User: The target is UPF0235 protein COY27_00665 from Candidatus Woesearchaeota, and the binder is a nanobody. Where do they meet?

Target sequence: MDLNDYIKDGLIKVKVTPNASRTELKFMTKALKLYLQAVPEKGKANAAVIKFFKKEYGLKVEIKSGELSREKVLRVFE

Starting nanobody: QVQLQESGGGLVQAGSSLRLACAATGSISSLSRMGWYRQAPGKQRGMVAIITREGSTLYADSVKGRFTISRDNAKNTVYLQMNSLKPEDTATYYCHAARISDDWDSDDDEDYWGQGTQVTVSS

The predicted pose of the binder on its target:
């Protein structure tokens, strides 16, 4: 799957599911689902999202909106 | 402890194709993300294409639809198929690999780079 198809105007929309058995990104028809392994605090959940895209794709992102929500919008830096 | 060896660069005319290969050797079992970056004279090194161990990809907008990254995990080799080459694709192409820590709270990632292979596209 090509992550480019999920970047619109420099933004990525992702639904985050914490406390998963493993960390993985699922490519759904028009959405991304990010499963995060055990994250005990919401502040750590946001850091884990940012770290995931850096580790897996070398992609620098920040949380543009949805800091307290499972549905997040990420801004992509180049 | 990881060496990356690029091959396949050269001088071609616009519209031509080239295929780059990068073979990884050394302590390769923990490598995860691999990819290609390029740098033209006077420009910063930029991402061209990334492939994860699971085979998902990310491309620079300028190459999407023309370039295809692929990975042979059995050979620890990543390929870049470059079609419909343009003079703007002229650059030194660097293979890249990352070792990603198992500790999600850790910032200890290591990046490995090849020495580069020149691609020159004439009009």
């Amino acid at each position: 799957m090509d992550l480019n198809d999920y970047i619109k105007d420099g933004l990525i929309k992702v639904k985050v599911t914490p406390n998963a058995s493993r960390t993985e990104l699922k490519f759904m028809t028009k959405a991304l689902k990010l499963y995060l392994q055990a994250v005990p605090e919401k502040g750590k959940a946001n850091a884990a999202v940012i770290k995931f895209f850096k580790k897996e794709y070398g992609l620098k992102v920040e949380i543009k909106s949805g800091e307290l929500s499972r549905e997040k919008v990420l801004r992509v830096f180049e | 402890q990881v060496q990356l060896q690029e091959s396949g660069g050269g001088l071609v005319q616009a519209g031509s194709s080239l295929r780059l290969a990068c073979a990884a050797t050394g302590s390769i079992s923990s490598l995860s993300r691999m990819g290609w970056y390029r740098q033209a004279p006077g420009k910063q090194r930029g991402m061209v294409a990334i492939i994860t161990r699971e085979g998902s990809t990310l491309y620079a907008d300028s190459v999407k639809g023309r370039f295809t990254i692929s990975r042979d995990n059995a050979k620890n080799t990543v390929y870049l198929q470059m079609n419909s080459l343009k003079p703007e694709d002229t650059a030194t192409y660097y293979c890249h690999a990352a070792r990603i820590s198992d500790d999600w709270d850790s910032d200890d990632d290591e990046d490995y780079w090849g020495q580069g292979t020149q691609v020159t596209v004439s009009s």

Model: The site includes the target's N-terminal residues, M1 to D5, and a helix carrying K51, K54, K55, E56 and Y57. The nanobody's CDR2 loop lies against the N-terminus and Y57, while its acidic CDR3 faces the lysines. Numbering is sequential along each chain, without an antibody scheme. All structures and outcomes here are predicted rather than measured.

User: Could the binder mutation R33→N boost predicted affinity?

Model: No, predicted binding falls sharply. In CDR1, R33 hydrogen-bonds to the backbone of target K54 and K55 and rests against Y57. Asparagine is probably too short to do the same, and the variant has no reliable placement.

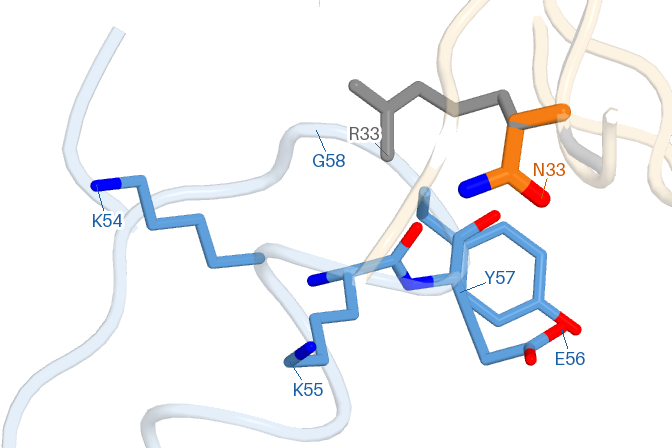
R33→N is overlaid on the earlier pose near target K54, K55 and Y57, with the old side chain gray, the new orange and the target blue. Each close-up shows one of several predicted models, with close polar atoms joined by dashes; the text goes by what most predictions agree on, which may be fewer bonds.

User: Will the target be bound less tightly after G55→Y?

Model: No, about equally tightly, by prediction. Glycine and tyrosine alike only graze target M1 from this CDR2 position, so the starting design remains the baseline.

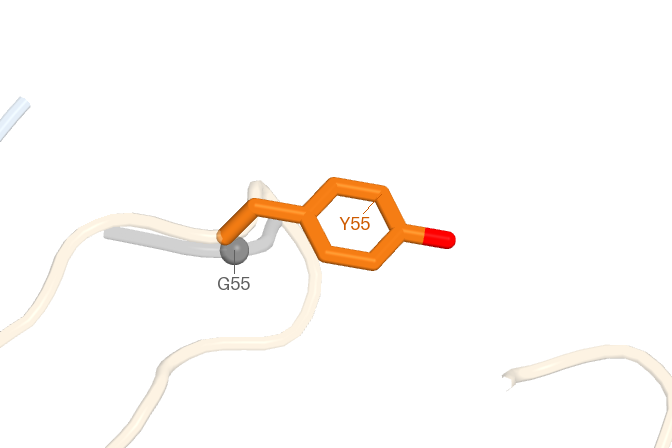
G55→Y is shown with no target residue close enough to draw.

User: Is the L58→K + D103→E variant an improvement over the baseline?

Model: No, it's a large predicted step backward, with no dependable pose. CDR2's L58 nestles among target L3, N4, Y57 and L59, whereas CDR3's D103 only brushes K51 and K55. A charge in that largely hydrophobic patch is a plausible cause, though the mutations aren't separated.

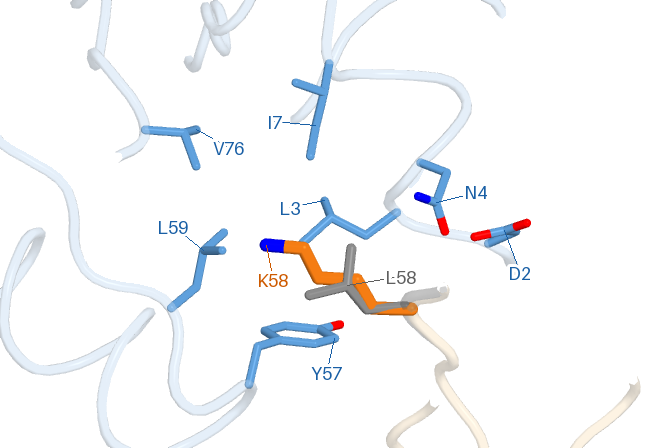
L58→K is overlaid on the earlier pose near target L3, Y57 and L59.

User: Does W104→S make this a weaker binder?

Model: Yes, it's predicted to be weaker. The backbone of binder residues 104 and 105 stops hydrogen-bonding to target K51, and binder D109 loses its salt bridge to K55. The bulky tryptophan may help hold CDR3 in position.

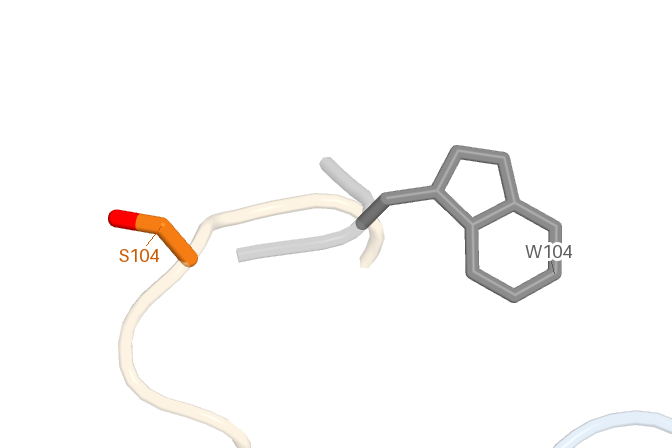
W104→S is shown with the old binder overlaid on the new pose.

User: Could R33→Y boost affinity?

Model: No, it is predicted to reduce binding, though less than asparagine does. No clear pose emerges. Tyrosine might retain some packing against target Y57, but probably can't reproduce arginine's hydrogen bonds to the target backbone.

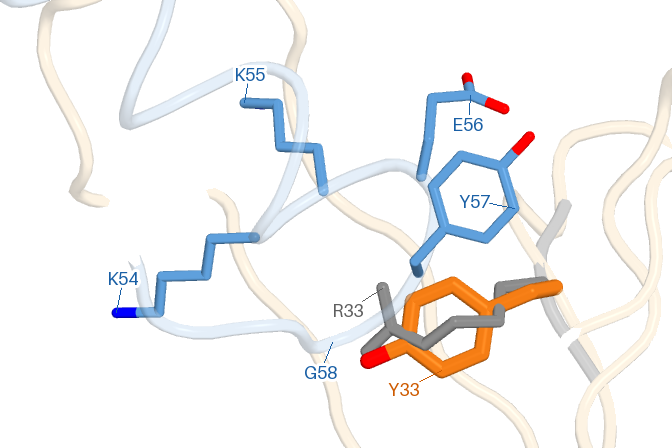
R33→Y is overlaid on the earlier pose near target K54, K55 and Y57.

User: Will the target be held less tightly after L58→S + D105→M?

Model: Yes, far less tightly in the prediction, and the pose is uncertain. Serine is probably too small to fill leucine's place beside target L3 and Y57. Methionine may also disturb CDR3, where D105's backbone bonds to target K51.

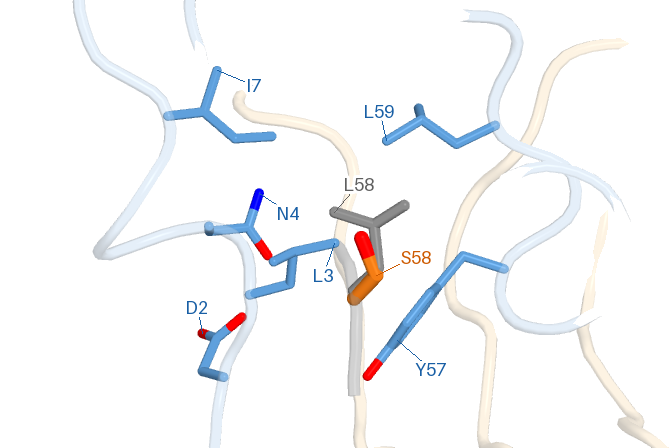
L58→S is overlaid on the earlier pose near target L3, N4 and Y57.

User: Is Y59→S an improvement over the baseline?

Model: Yes, a predicted improvement, and it becomes the baseline. Tyrosine in CDR2 leans on target D2. Serine instead hydrogen-bonds to D2 through both side chain and backbone, keeping the backbone bond to N4. Binder T57 gains a bond to D2, and framework D61 and K64 gain bonds to N4. This polar network apparently outweighs some lost packing and the loss of K64's salt bridge to D2.

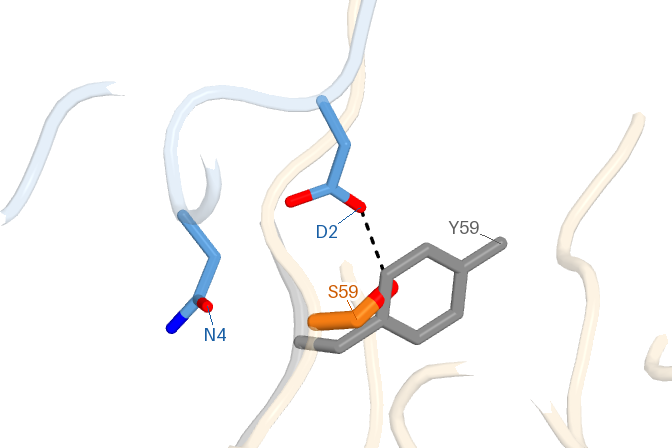
Y59→S is shown beside target D2 and N4.

User: Does R53→K + S59→Y weaken the binder?

Model: Yes, weaker binding is expected. In CDR2, R53's salt bridge to target E56 disappears, and the restored tyrosine gives up serine's bonds to target D2. The previous variant implicates the reversal, while lysine's share is unknown.

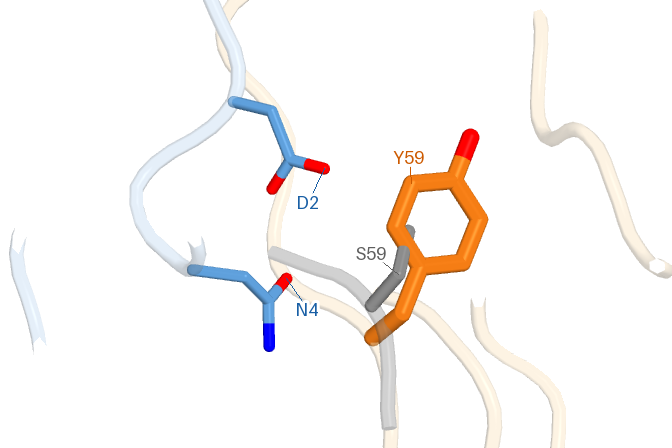
S59→Y is shown beside target D2 and N4.

User: Could L58→F strengthen binding?

Model: No, predicted binding drops. Phenylalanine keeps leucine's partners and also reaches target I7 and L59, but binder S101 loses its backbone bond to K55. The larger ring may shift how the nanobody sits.

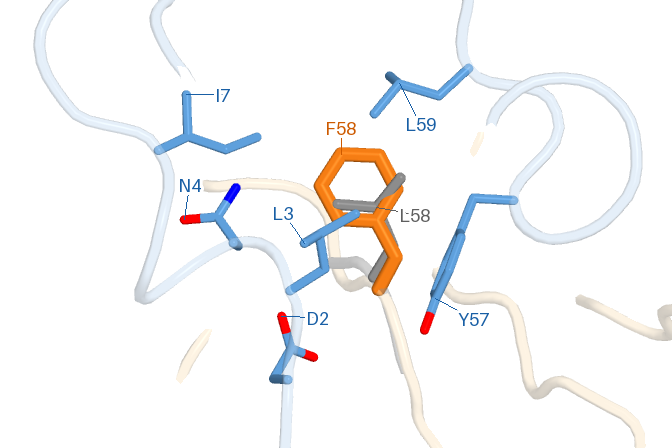
L58→F is shown among target L3, I7, Y57 and L59.

User: Will the target be bound less tightly after L58→N?

Model: Yes, much less tightly, as modelled. Asparagine still touches target L3 and bonds to N4's backbone, but loses contact with Y57. A hydrogen bond seems a poor substitute for hydrophobic packing here.

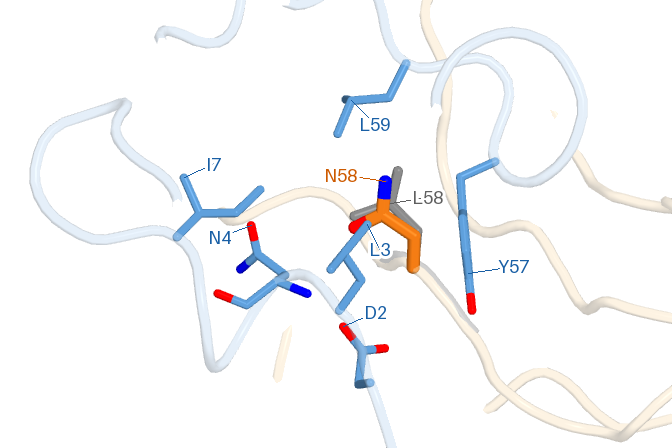
L58→N is shown among target L3, N4 and Y57.

User: Does T57→R + I100→D improve on the baseline?

Model: No, it's a major predicted setback, without a trustworthy pose. CDR2's T57 pairs with the backbone of target M1 and L3 and bonds to D2, while CDR3's I100 lies against K55. Either new charge could be disruptive.

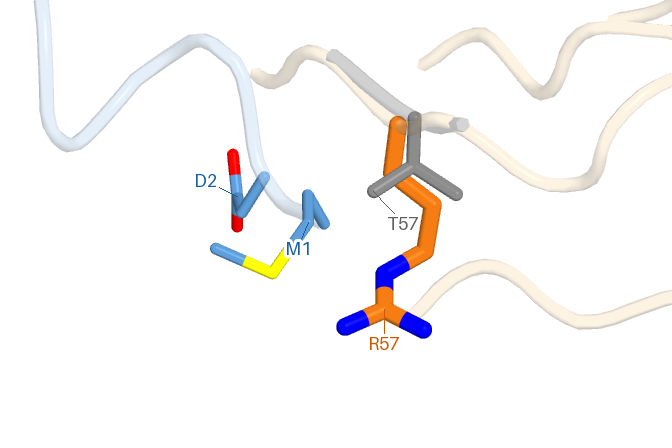
T57→R is shown beside target M1 and D2.

User: Does I100→L make the binder weaker?

Model: No, predicted binding is essentially unchanged. Leucine, similarly sized and hydrophobic, rests on target K55 as isoleucine does. The baseline keeps I100.

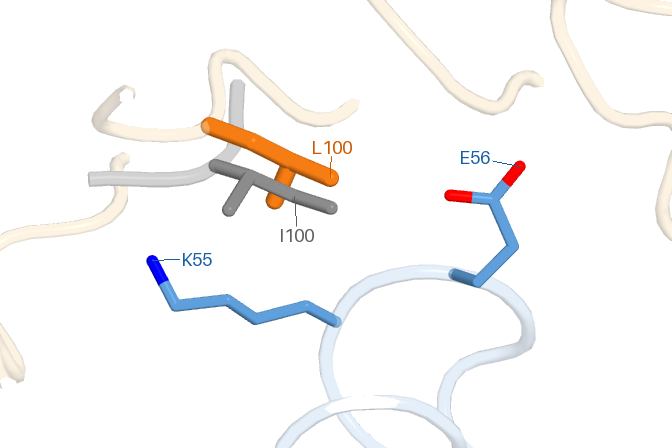
I100→L is shown beside target K55 and E56.

User: Could I100→H + D109→F boost affinity?

Model: Yes, it is predicted to boost binding, and both mutations join the baseline. Histidine keeps the packing on target K55, extends it to E56, and hydrogen-bonds to E56 and K55's backbone. D109 has no stable contact in the preceding baseline, and F109 only skims K55. Elsewhere in CDR3, D103 gains a backbone bond to K55, while W104 and S106 lose theirs to K51. Histidine's ability to both pack and bond may explain the gain, but neither mutation is tested alone.

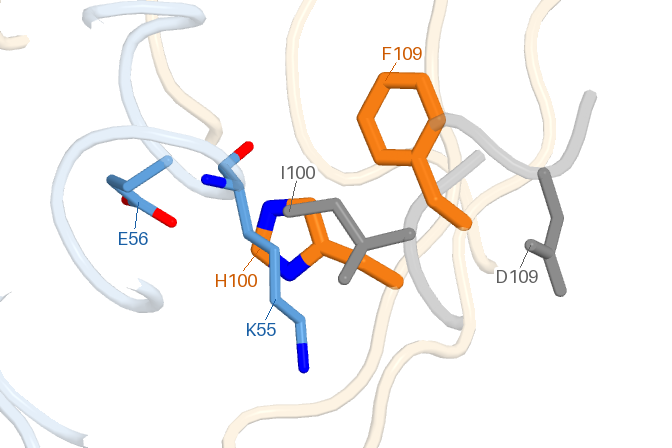
I100→H + D109→F is shown with target K55 and E56.

User: Will the target be held less tightly after D107→S?

Model: No, about equally tightly, by prediction. CDR3 loses a salt bridge to target K51, perhaps worth little because water competes for surface charges. The baseline keeps D107.

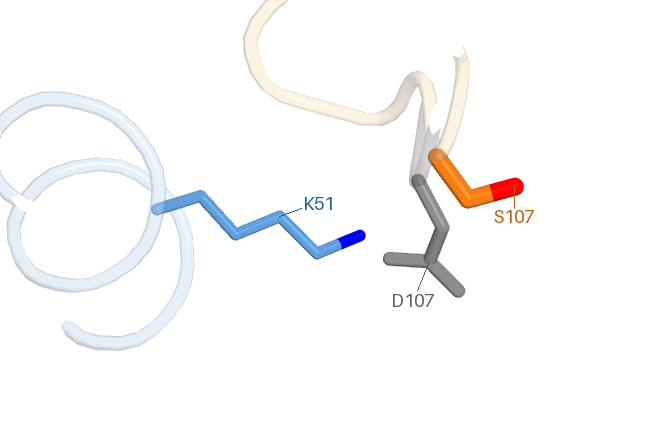
D107→S is shown beside target K51.

User: Is the L58→P variant an improvement?

Model: No, it's predicted to be a long step backward, with no settled pose. Proline probably sacrifices leucine's fit against target L3, N4 and Y57, and may distort the backbone pairing at neighbouring binder T57.

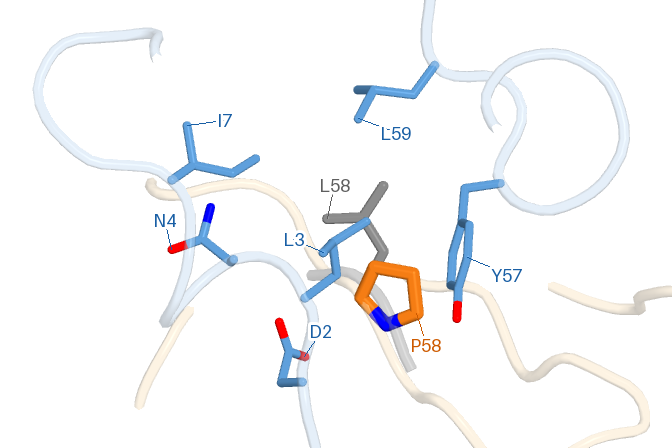
L58→P is overlaid on the earlier pose near target L3, N4 and Y57.

User: Does R33→S + I50→D make this a weaker binder?

Model: Yes, far weaker in the prediction, and its placement is unresolved. Binder R33 and CDR2's I50 both press on target Y57, and R33 now bonds to the backbone of K55 and E56. Shortening one and charging the other plausibly undoes this cluster, though their effects can't be separated.

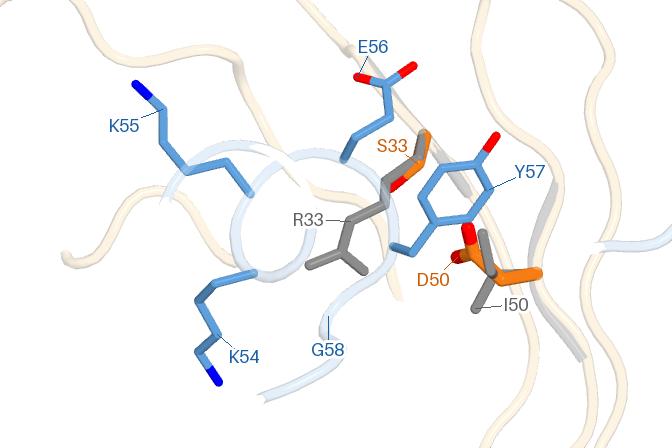
R33→S + I50→D is overlaid on the earlier pose near target K55, E56 and Y57.

User: Could I50→D + S56→F raise affinity?

Model: No, it is expected to reduce binding greatly, leaving no convincing pose. CDR2's S56 touches target F27 and hydrogen-bonds to Y57. Phenylalanine lacks that hydroxyl, and aspartate puts a charge where I50 meets Y57's ring. Either could be responsible.

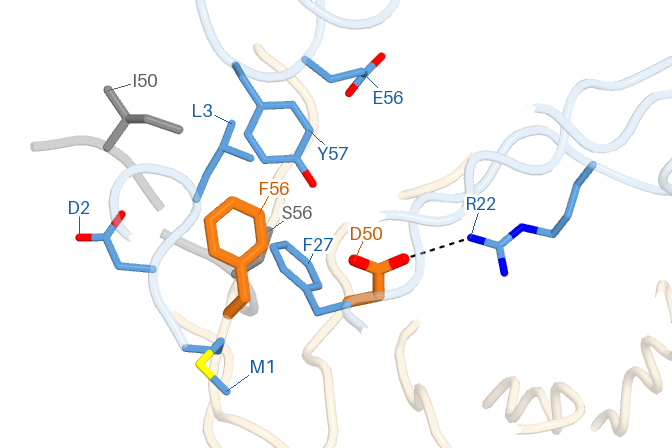
I50→D + S56→F is shown near target F27 and Y57.

User: Will the target be bound less tightly after T57→I?

Model: No, about equally tightly, as modelled. Backbone pairing with target M1 and L3 survives, and packing replaces the hydrogen bond to D2, suggesting that the backbone matters more than the hydroxyl. The baseline keeps T57.

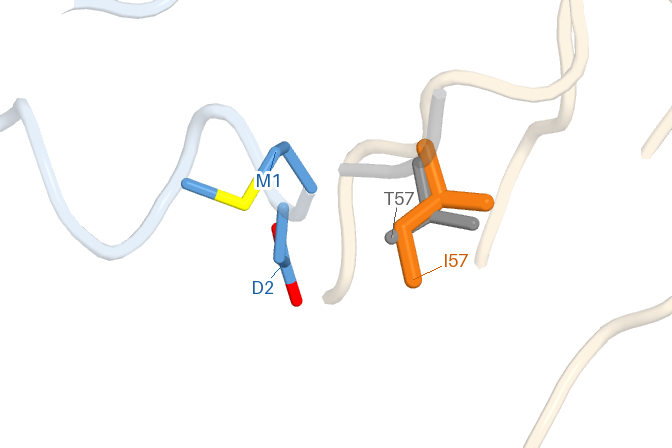
T57→I is shown beside target M1 and D2.

User: Which design is best overall?

Model: The one carrying Y59→S + I100→H + D109→F. It is predicted to bind far better than the start, with moderate confidence in its interface.

Its sequence: QVQLQESGGGLVQAGSSLRLACAATGSISSLSRMGWYRQAPGKQRGMVAIITREGSTLSADSVKGRFTISRDNAKNTVYLQMNSLKPEDTATYYCHAARHSDDWDSDDFEDYWGQGTQVTVSS

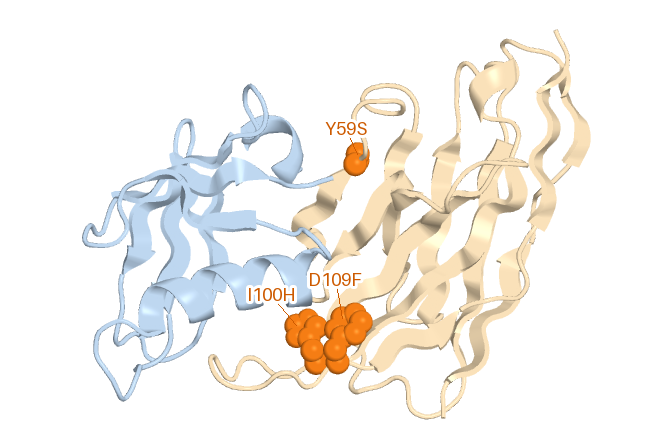
The final complex shows the target in pale blue and the binder in pale orange, with the mutated side chains as orange spheres.

User: What does this target want from a binder?

Model: The predictions favor a close fit around target Y57: a long hydrogen-bond donor in binder R33, aliphatic I50 and L58, and small, polar S56, although I50 and S56 are changed only in paired mutations. Leucine at 58 outperforms even a larger hydrophobic ring.

At the target's N-terminus, they favor backbone pairing through binder position 57, either threonine or isoleucine, and serine at 59 to bond with D2. Near target K55 and E56, they favor binder H100 together with F109. They also favor keeping W104, which in the final model lies against target P40, K44 and A48. Binder positions 55 and 107 tolerate the substitutions tried.

They argue against replacing R33, putting polar residues or proline at 58, and bringing new charges into the hydrophobic contacts around target L3 and Y57.